# Reading a nanobody interface on AhpD

The target is the alkylhydroperoxidase AhpD core, possibly one domain of a larger protein, and the starting binder is a 114-residue nanobody.

Target sequence: MSTEPNTTDTAATRNPEEPPRLDWTEPAPDLYKAMVRLDRVAREGVDPVLLELVKIRASQLNRCAFCLDMHSKDALAAGESVERIVQLSAWQESRHFYTAKEIAALELTEAVTVLTDGFVPDEVYARARAAFDETELARLVGAIIVINAWNRFGVTFRLTPGHYTPGQYQHAH

Starting design: DVQLQESGGGLVQAGGSLRLSCAASGSISRMFYMGWWRQAPGKEREFVARIIWFGMTFLADSVKGRFTISIDSAENTLALQMNRLKPEDTAVYYCFADIDREYWGQGTQVTVSS

Here is the predicted structure of the unmutated complex.
């Protein structure tokens, strides 16, 4: 990627990148480490393929470009299809791309993320409870909360998307 | 426990490049961040670069645009690519990791001649 705007003075020049407002993990390292610990606990025992869909969908809803860069690349690196990723924003019309368990998780993700627009409806909760046991469901809700928290840091501090490179340790979980 | 071992230091002319490596004896998959600090003779240790768990990087103003930090989790190593080196970059460079606690390497000498 170019770091010099003038080096792309040709027929198609992309807009320049903007720096983040603050690299928040530097002044608050204990907060950052606490977030990482919570993330690790919340994902334990939840299907990692399903969880990447949840993370992408939540990031779309919160419009966190930094998180979309990361999680779409992680999903692709783990073997996810471009089609399933692209269809997430329209999953209600694309149900045949997903399992019933994945759909239940996506419904829950919508409700928990856009919480005050209907809270978590009984039917959404019932479908989630049918698809996930008590431990899985608690962990899934935790993971939804955690990605929402990461999204809010990313949007608030305007973290710059486009530079994420998938790491092997993302696959180890 | 984790042990950190730096390599790749040496003597280079101004304008040249070096690539430092930091090999970890234990897994770095659960690190919070890793980075590089340096210490020139008669000066205090100063921050150079760091990378956090999800790959976001931070560089000191004095090295932005010239240095790049990266991690290779398959090889369990941290790297620092140093381009357009200046005499002011002459220092002992230390690898640092925060995993379950803080770990420091022994350091590797970088000398940039005029």
């Amino acid at each position: 990627m170019s770091t010099e705007p003038n080096t792309t003075d040709t027929a198609a020049t992309r807009n320049p990148e903007e720096p983040p407002r603050l690299d928040w993990t530097e002044p608050a390292p204990d907060l950052y480490k606490a977030m990482v610990r919570l993330d690790r606990v919340a994902r334990e025992g939840v299907d990692p393929v399903l969880l990447e869909l949840v993370k992408i969908r939540a990031s779309q809803l919160n419009r966190c470009a930094f998180c979309l860069d990361m999680h779409s690349k992680d999903a692709l690196a783990a073997g996810e299809s471009v089609e399933r990723i692209v269809q997430l924003s329209a999953w209600q019309e694309s149900r045949h791309f997903y399992t019933a368990k994945e759909i239940a998780a996506l419904e829950l993700t919508e409700a928990v993320t856009v919480l005050t627009d209907g809270f978590v409806p009984d039917e959404v909760y019932a479908r989630a409870r049918a698809a996930f046991d008590e431990t899985e469901l608690a962990r899934l809700v935790g993971a939804i909360i955690v990605i929402n928290a990461w999204n809010r840091f990313g949007v608030t501090f305007r973290l710059t998307p486009g530079h994420y490179t998938p790491g092997q340790y993302q696959h180890a979980h | 426990d984790v042990q950190l071992q730096e390599s790749g230091g040496g003597l280079v002319q101004a304008g040249g490049s070096l690539r430092l490596s930091c090999a970890a004896s234990g897994s770095i998959s659960r690190m919070f961040y890793m980075g590089w600090w340096r210490q020139a003779p008669g000066k205090e240790r100063e921050f150079v670069a760091r990378i956090i768990w999800f790959g976001m990087t931070f560089l000191a103003d004095s090295v932005k645009g010239r240095f790049t930090i990266s991690i290779d989790s398959a090889e369990n190593t941290l790297a620092l690519q140093m381009n357009r080196l200046k005499p002011e970059d002459t220092a002992v460079y230390y690898c640092f990791a925060d995993i379950d606690r803080e770990y420091w390497g022994q350091g590797t000498q970088v000398t940039v001649s005029s």

Numbering is sequential along each chain, with no antibody scheme. The binder's CDR1 loop lies against a target helix bearing Tyr32, Lys33, Val36, Arg37 and Arg40. In CDR2, Trp53 meets target Val36, Asp39 and Tyr169, while Phe54 rests on target Met70 and Trp150. In CDR3, Asp98 forms a salt bridge with target Lys33.

All structures and binding outcomes here are computed predictions, untested by experiment. Each design is made from, and compared with, the best so far, called the baseline.

## CDR1 and the CDR2 aromatics

Following Arg30Gly/Phe58Tyr, how does predicted binding compare with the baseline?

Result: It is comparable, so the starting design stays. Gly30 keeps the backbone hydrogen bond to target Arg40 but sheds both packing and a like-charge approach, effects that may cancel. Binder position 58 shifts from target Asp23 to Glu26.

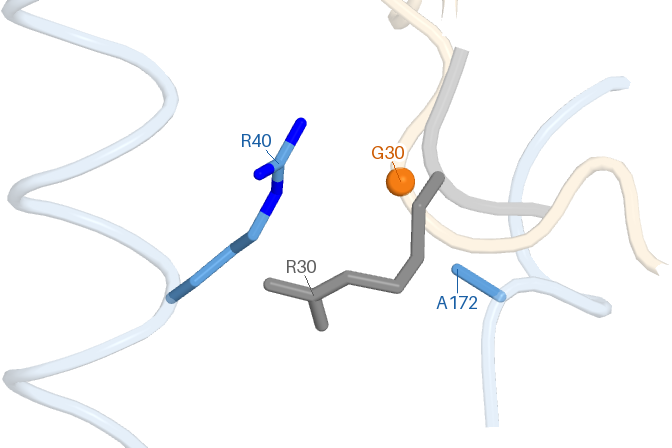
Arg30Gly near target Arg40, with the old side chain gray, the new one orange and target residues blue. Dashes in these pictures mark polar contacts in a single prediction; some don't hold up in repeat predictions, and the text doesn't count them.

How is binding affected by Phe32Ala/Trp53Tyr?

Result: Positively, by prediction, and this design becomes the baseline. Both positions keep their backbone hydrogen bonds to target Tyr32. Tyr53 adds hydrogen bonds to target Asp39 and Arg43 and packing against Tyr32 and Trp150. Ala32 gives up target Arg37, while binder Tyr33 gains contact with target Thr25, Pro29 and Tyr32. Smaller side chains may let the loops settle closer, though neither substitution can be credited alone.

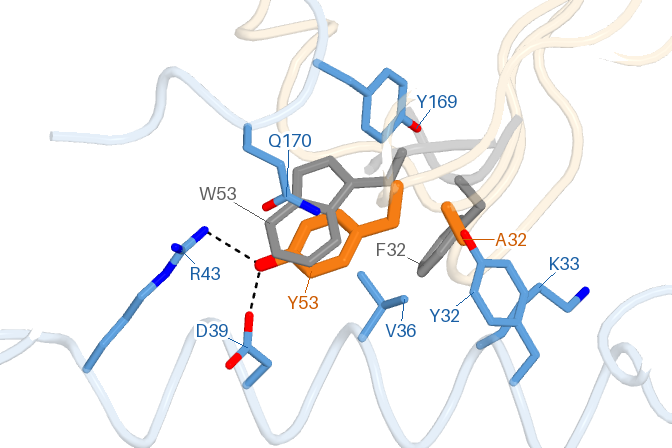
Phe32Ala/Trp53Tyr with target Tyr32, Val36, Asp39 and Arg43.

## The loops along the target helix

Does Tyr53Asn/Ile99Tyr leave binding unchanged?

Result: No, predicted binding goes down. Asn53 retains only the backbone bond to target Tyr32, apparently too short and polar to replace the ring. Tyr99 still touches target Arg37 but loses isoleucine's backbone bond there and its packing against Val36 and Arg40.

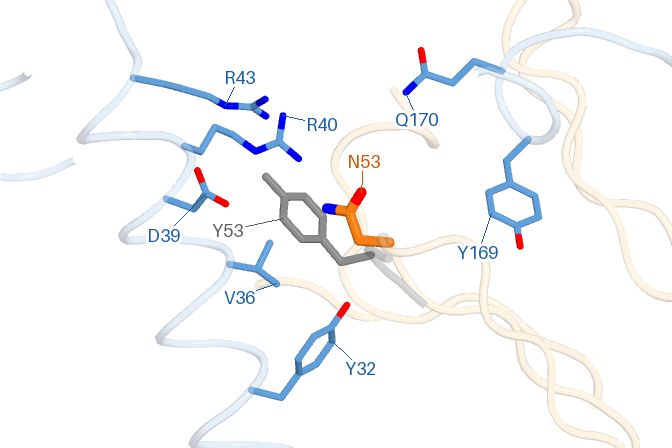
Tyr53Asn with target Tyr32, Asp39 and Arg43.

Does Arg50Leu/Tyr53Phe make the association less stable?

Result: Yes, it is predicted to be far less stable. No reliable placement emerges, so any explanation is tentative. Leucine cannot form binder Arg50's salt bridge to target Glu26, and phenylalanine lacks the hydroxyl for bonding to target Asp39 and Arg43.

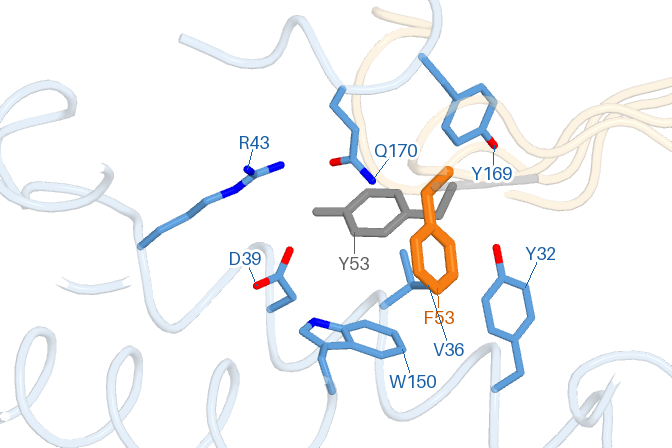
Tyr53Phe, laid onto the earlier design's pose, with target Asp39 and Arg43.

How does Ala32Met/Met34Leu stack up against the baseline?

Result: Far behind it in predicted binding. Met32 reaches target Arg37 and stops packing against Tyr32, resembling the original phenylalanine, while Leu34 only grazes target Tyr169. Binder Arg30 also withdraws from target Arg40. Bulk at position 32 may push CDR1 outward.

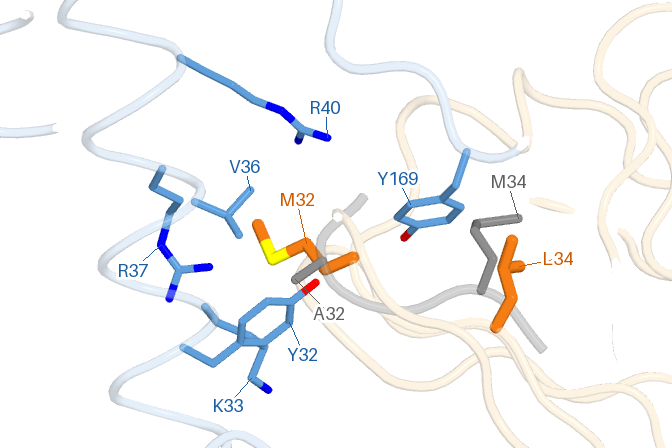
Ala32Met/Met34Leu with target Tyr32, Arg37 and Tyr169.

Following Tyr53Thr/Asp98Asn, how does the binder compare with the baseline?

Result: It is predicted to bind worse. Thr53 adds a hydrogen bond to target Tyr32 but no longer reaches Asp39, Arg43 or Trp150. Neutral Asn98 reduces the salt bridge with target Lys33 to a hydrogen bond. Either loss could matter.

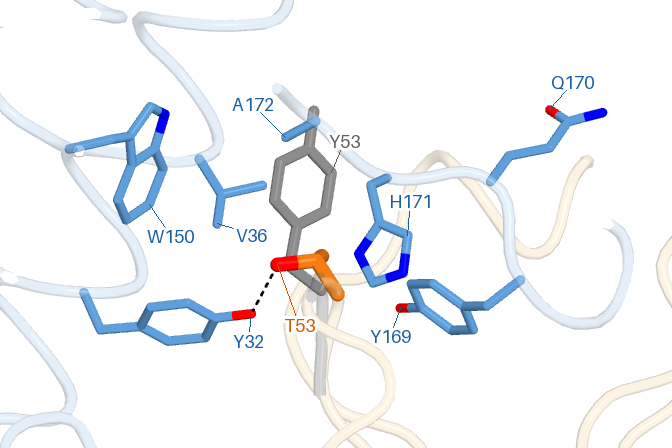
Tyr53Thr with target Tyr32, Val36 and Trp150.

How is binding affected by Arg50Gly/Ile99Val?

Result: Very negatively, in the prediction. The binder cannot be placed with confidence, leaving no new contacts to interpret. Glycine removes the charge that pairs with target Glu26, and valine shortens a side chain lying against the target helix. Both designs lacking Arg50 fare very poorly, suggesting an anchoring role, though neither isolates it.

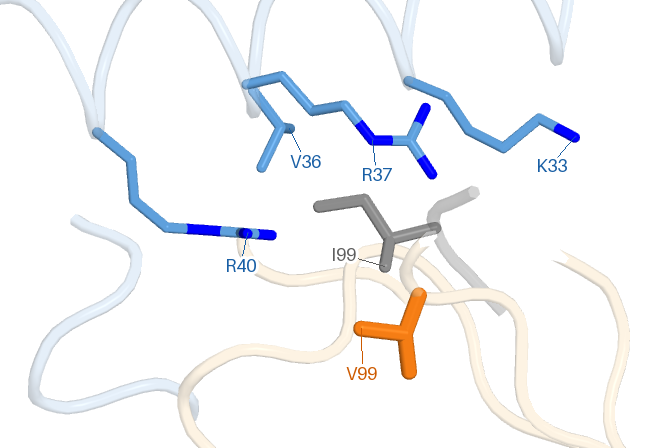
Ile99Val with target Val36, Arg37 and Arg40.

## The target's tail and the neighboring helix

Does Ser29Phe/Met56Val leave binding unchanged?

Result: Yes, predicted binding is about the same, and the baseline stays. Phe29, like serine, merely brushes the target's C-terminal tail. Val56 preserves the contact with target Phe66, so a smaller hydrophobic residue seems sufficient there.

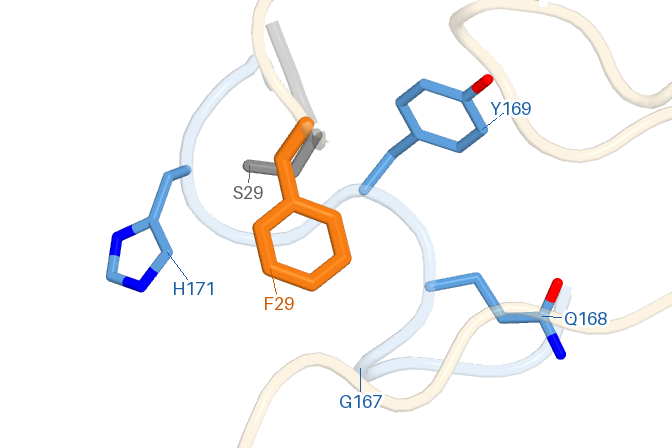
Ser29Phe with target Gln168, Tyr169 and His171.

Does Tyr53Arg/Ile99Trp make the association less stable?

Result: Yes, modelled stability falls. Arg53 loses target Asp39 and Trp150 and brings a positive charge near target Arg43, probably causing repulsion. Trp99 keeps the backbone bond to target Arg37 but packs only against Arg40.

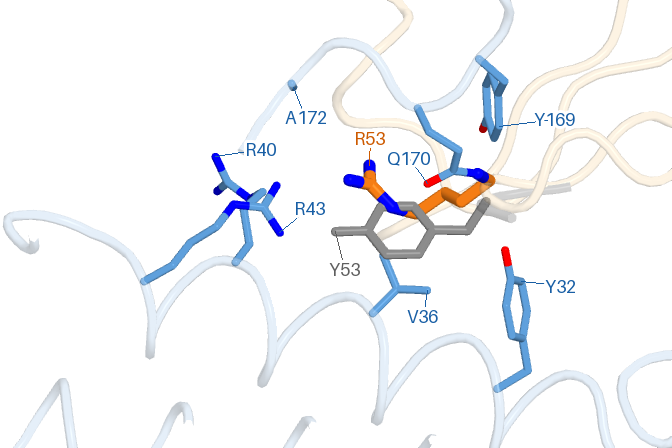
Tyr53Arg with target Val36, Arg43 and Tyr169.

How does Ala32Val/Tyr53Asp stack up against the baseline?

Result: Far behind it, by prediction. Without a dependable bound structure, the cause is uncertain. Branched valine may crowd alanine's place against the target helix, while aspartate would put a charge near target Val36 and Trp150, where a ring lies in the baseline.

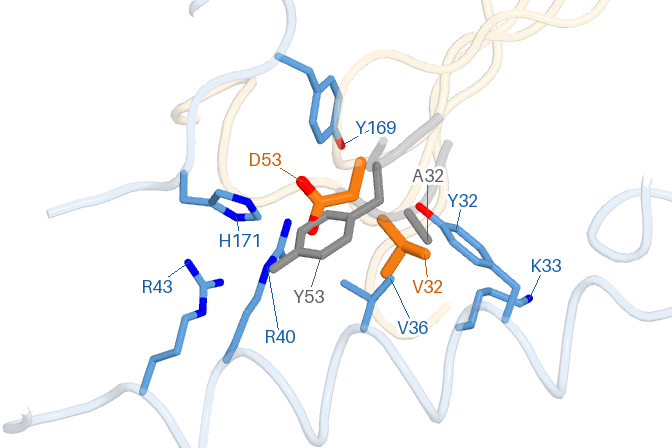
Ala32Val/Tyr53Asp with target Tyr32, Lys33, Val36 and Arg43.

Following Ser29Val/Ile99Tyr, how does the binder compare with the baseline?

Result: It is expected to bind worse. Val29 remains marginal to the target's tail. Tyr99 covers the same target residues as isoleucine but loses the backbone hydrogen bond to Arg37, a plausible cost. Binder Ile51 also loses contact with target Tyr169.

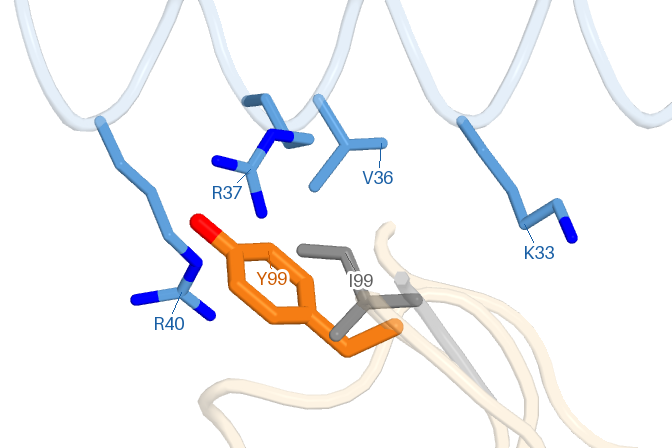
Ile99Tyr with target Val36, Arg37 and Arg40.

## CDR2 and its flanking loops

How is binding affected by Ile52Tyr/Tyr53Val?

Result: Negatively, with a large predicted drop. Tyr52 gains a hydrogen bond to target Glu26 and fuller contact with Thr25 and Tyr32, but Val53 touches only target Tyr32. Binder Tyr33 also loses target Thr25 and Pro29. The gains at position 52 apparently cannot offset the losses around it.

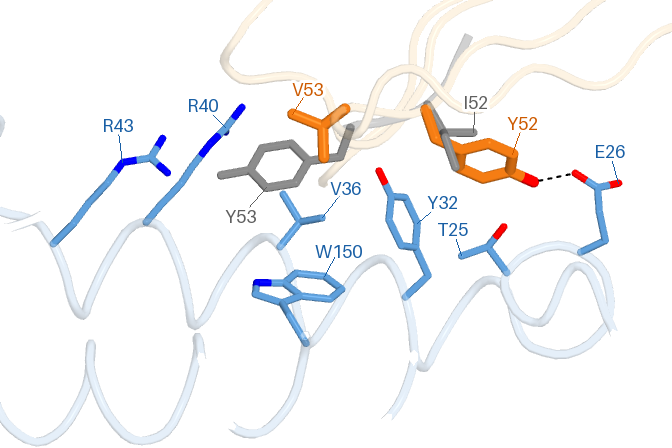
Ile52Tyr/Tyr53Val with target Thr25, Glu26 and Tyr32.

Does Arg30Lys/Ile52Tyr leave binding unchanged?

Result: No, computed binding goes down. Lys30 behaves like arginine beside target Arg40. Tyr52 again bonds to target Glu26, but binder Tyr53 loses packing against target Tyr32 and Trp150, and binder Tyr33 leaves target Pro29. A ring at position 52 may displace its neighbors.

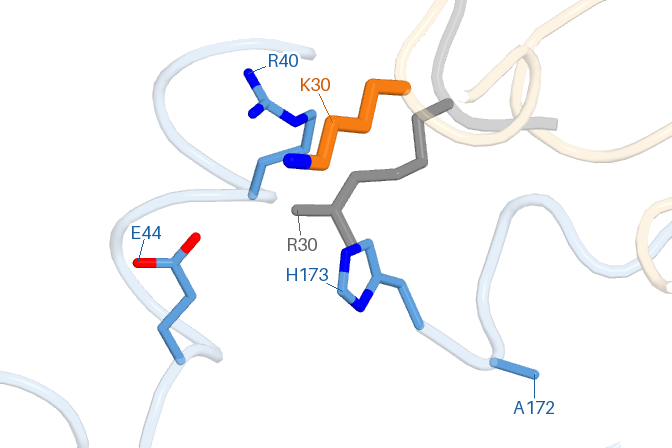
Arg30Lys with target Arg40 and Glu44.

Does Phe58His/Ile99Arg make the association less stable?

Result: No, predicted stability is about the same, and neither substitution is kept. His58 hydrogen-bonds to target Asp23 and touches Glu26, whereas Arg99 retains only the packing against target Arg40. A gain at one site may balance a loss at the other.

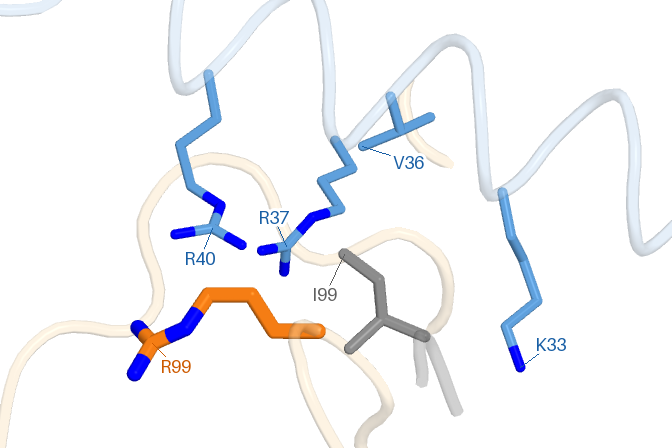
Ile99Arg with target Val36, Arg37 and Arg40.

How does Tyr53Ile/Phe58Tyr stack up against the baseline?

Result: Ahead of it in predicted binding, and both substitutions carry forward. Ile53 gives up the hydrogen bonds to target Asp39 and Arg43 yet keeps packing against Tyr32, Val36, Trp150 and Tyr169, suggesting that nonpolar fit matters more here. Tyr58 adds a hydrogen bond to target Asp23 and contact with Glu26. Its hydroxyl suits that acidic patch, although Phe58Tyr brings no net gain when paired with Arg30Gly, so its value may depend on context.

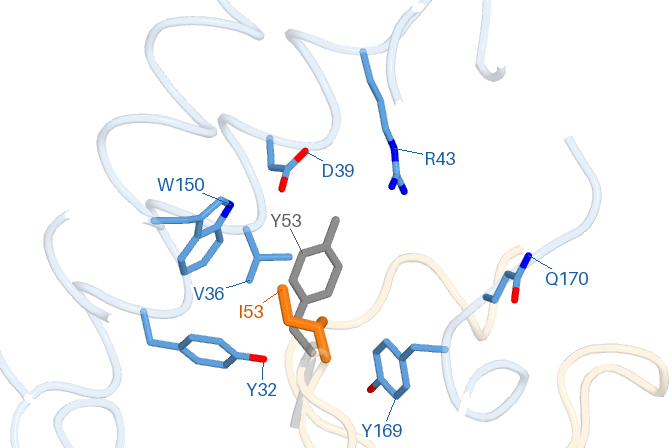
Tyr53Ile with target Tyr32, Val36, Trp150 and Tyr169.

Following Ile53Arg/Ile99Tyr, how does the binder compare with the new baseline?

Result: It is predicted to bind far worse. Arg53 packs only against target Val36, abandoning the surrounding rings, and sits near positively charged target Arg43. Tyr99 again loses the backbone bond to target Arg37. Both changes may contribute.

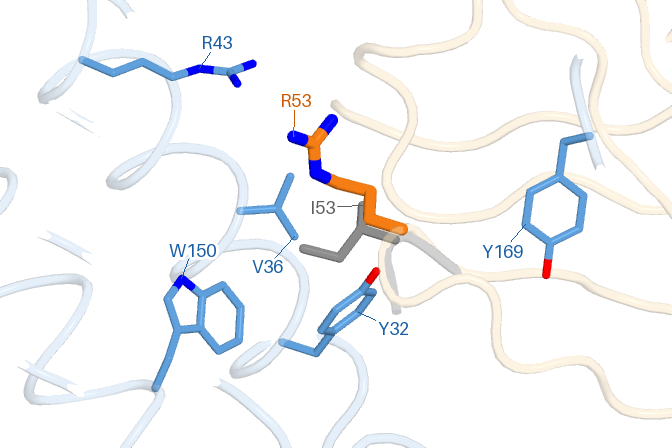
Ile53Arg with target Val36, Arg43 and Trp150.

How is binding affected by Ser29Asn/Tyr33Asp?

Result: Very negatively, as modelled. Asn29 gains packing against target Tyr169 and Gln170, but binder Asp33 makes no consistent contact where tyrosine lies against target Tyr32 and Lys33. Losing that ring is the likelier cause, though the pair does not isolate it.

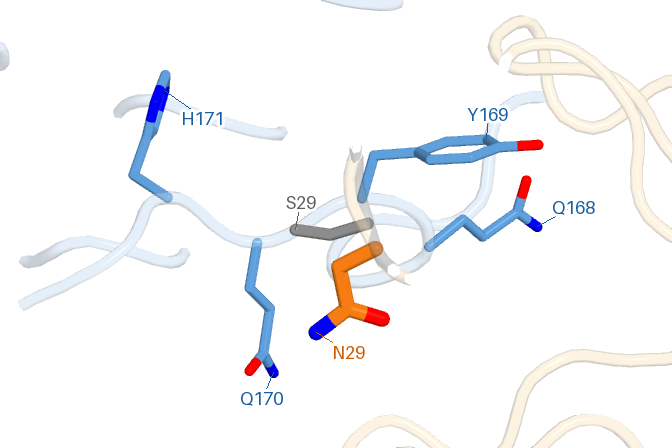
Ser29Asn with target Tyr169 and Gln170.

Does Ile52Thr/Ile53Arg leave binding unchanged?

Result: No, predicted binding falls sharply. Thr52 maintains contact with target Tyr32, but Arg53 again trades packing against aromatic rings for a like-charge approach to target Arg43. Binder Tyr58 also loses target Asp23, and a new salt bridge from binder Arg50 to that residue apparently does not compensate.

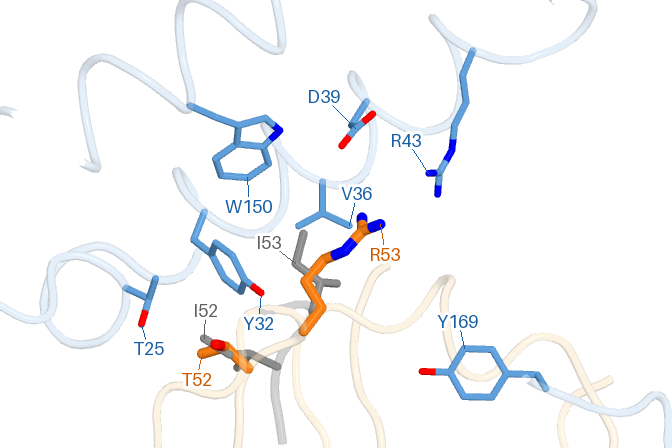
Ile52Thr/Ile53Arg with target Tyr32, Val36 and Arg43.

## The whole interface

The best design carries Phe32Ala/Trp53Ile/Phe58Tyr. It is predicted to bind far better than the start, with a confidently modelled interface.

Final design: DVQLQESGGGLVQAGGSLRLSCAASGSISRMAYMGWWRQAPGKEREFVARIIIFGMTYLADSVKGRFTISIDSAENTLALQMNRLKPEDTAVYYCFADIDREYWGQGTQVTVSS

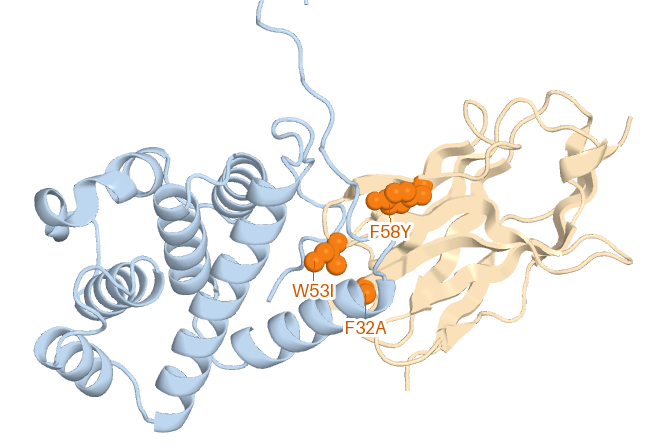
The final complex, with the target pale blue, the binder pale orange and side chains that differ from the start as orange spheres.

Because substitutions come in pairs, preferences at single positions are inferences. The predictions favor a binder centered on target Tyr32, held by backbone hydrogen bonds from binder positions 32 and 53. They favor small alanine at 32, aromatic tyrosine at 33, isoleucine at 52, and an uncharged side chain at 53, isoleucine or tyrosine, that reaches target Val36, Trp150 and Tyr169. Binder Phe54 extends this nonpolar patch to target Phe66 and Met70.

Around that core, the favored design pairs binder Arg50 with target Glu26, binder Asp98 with target Lys33, and a hydrogen-bonding ring at 58 with target Asp23, while binder Ile99 lies against target Arg37 and Arg40. Binder positions 29, 30 and 56 appear more tolerant. The predictions disfavor designs that remove Arg50, add bulk at 32, place tyrosine at 52 or a large ring at 99, put aspartate at 33, or make position 53 charged or too short to span its patch.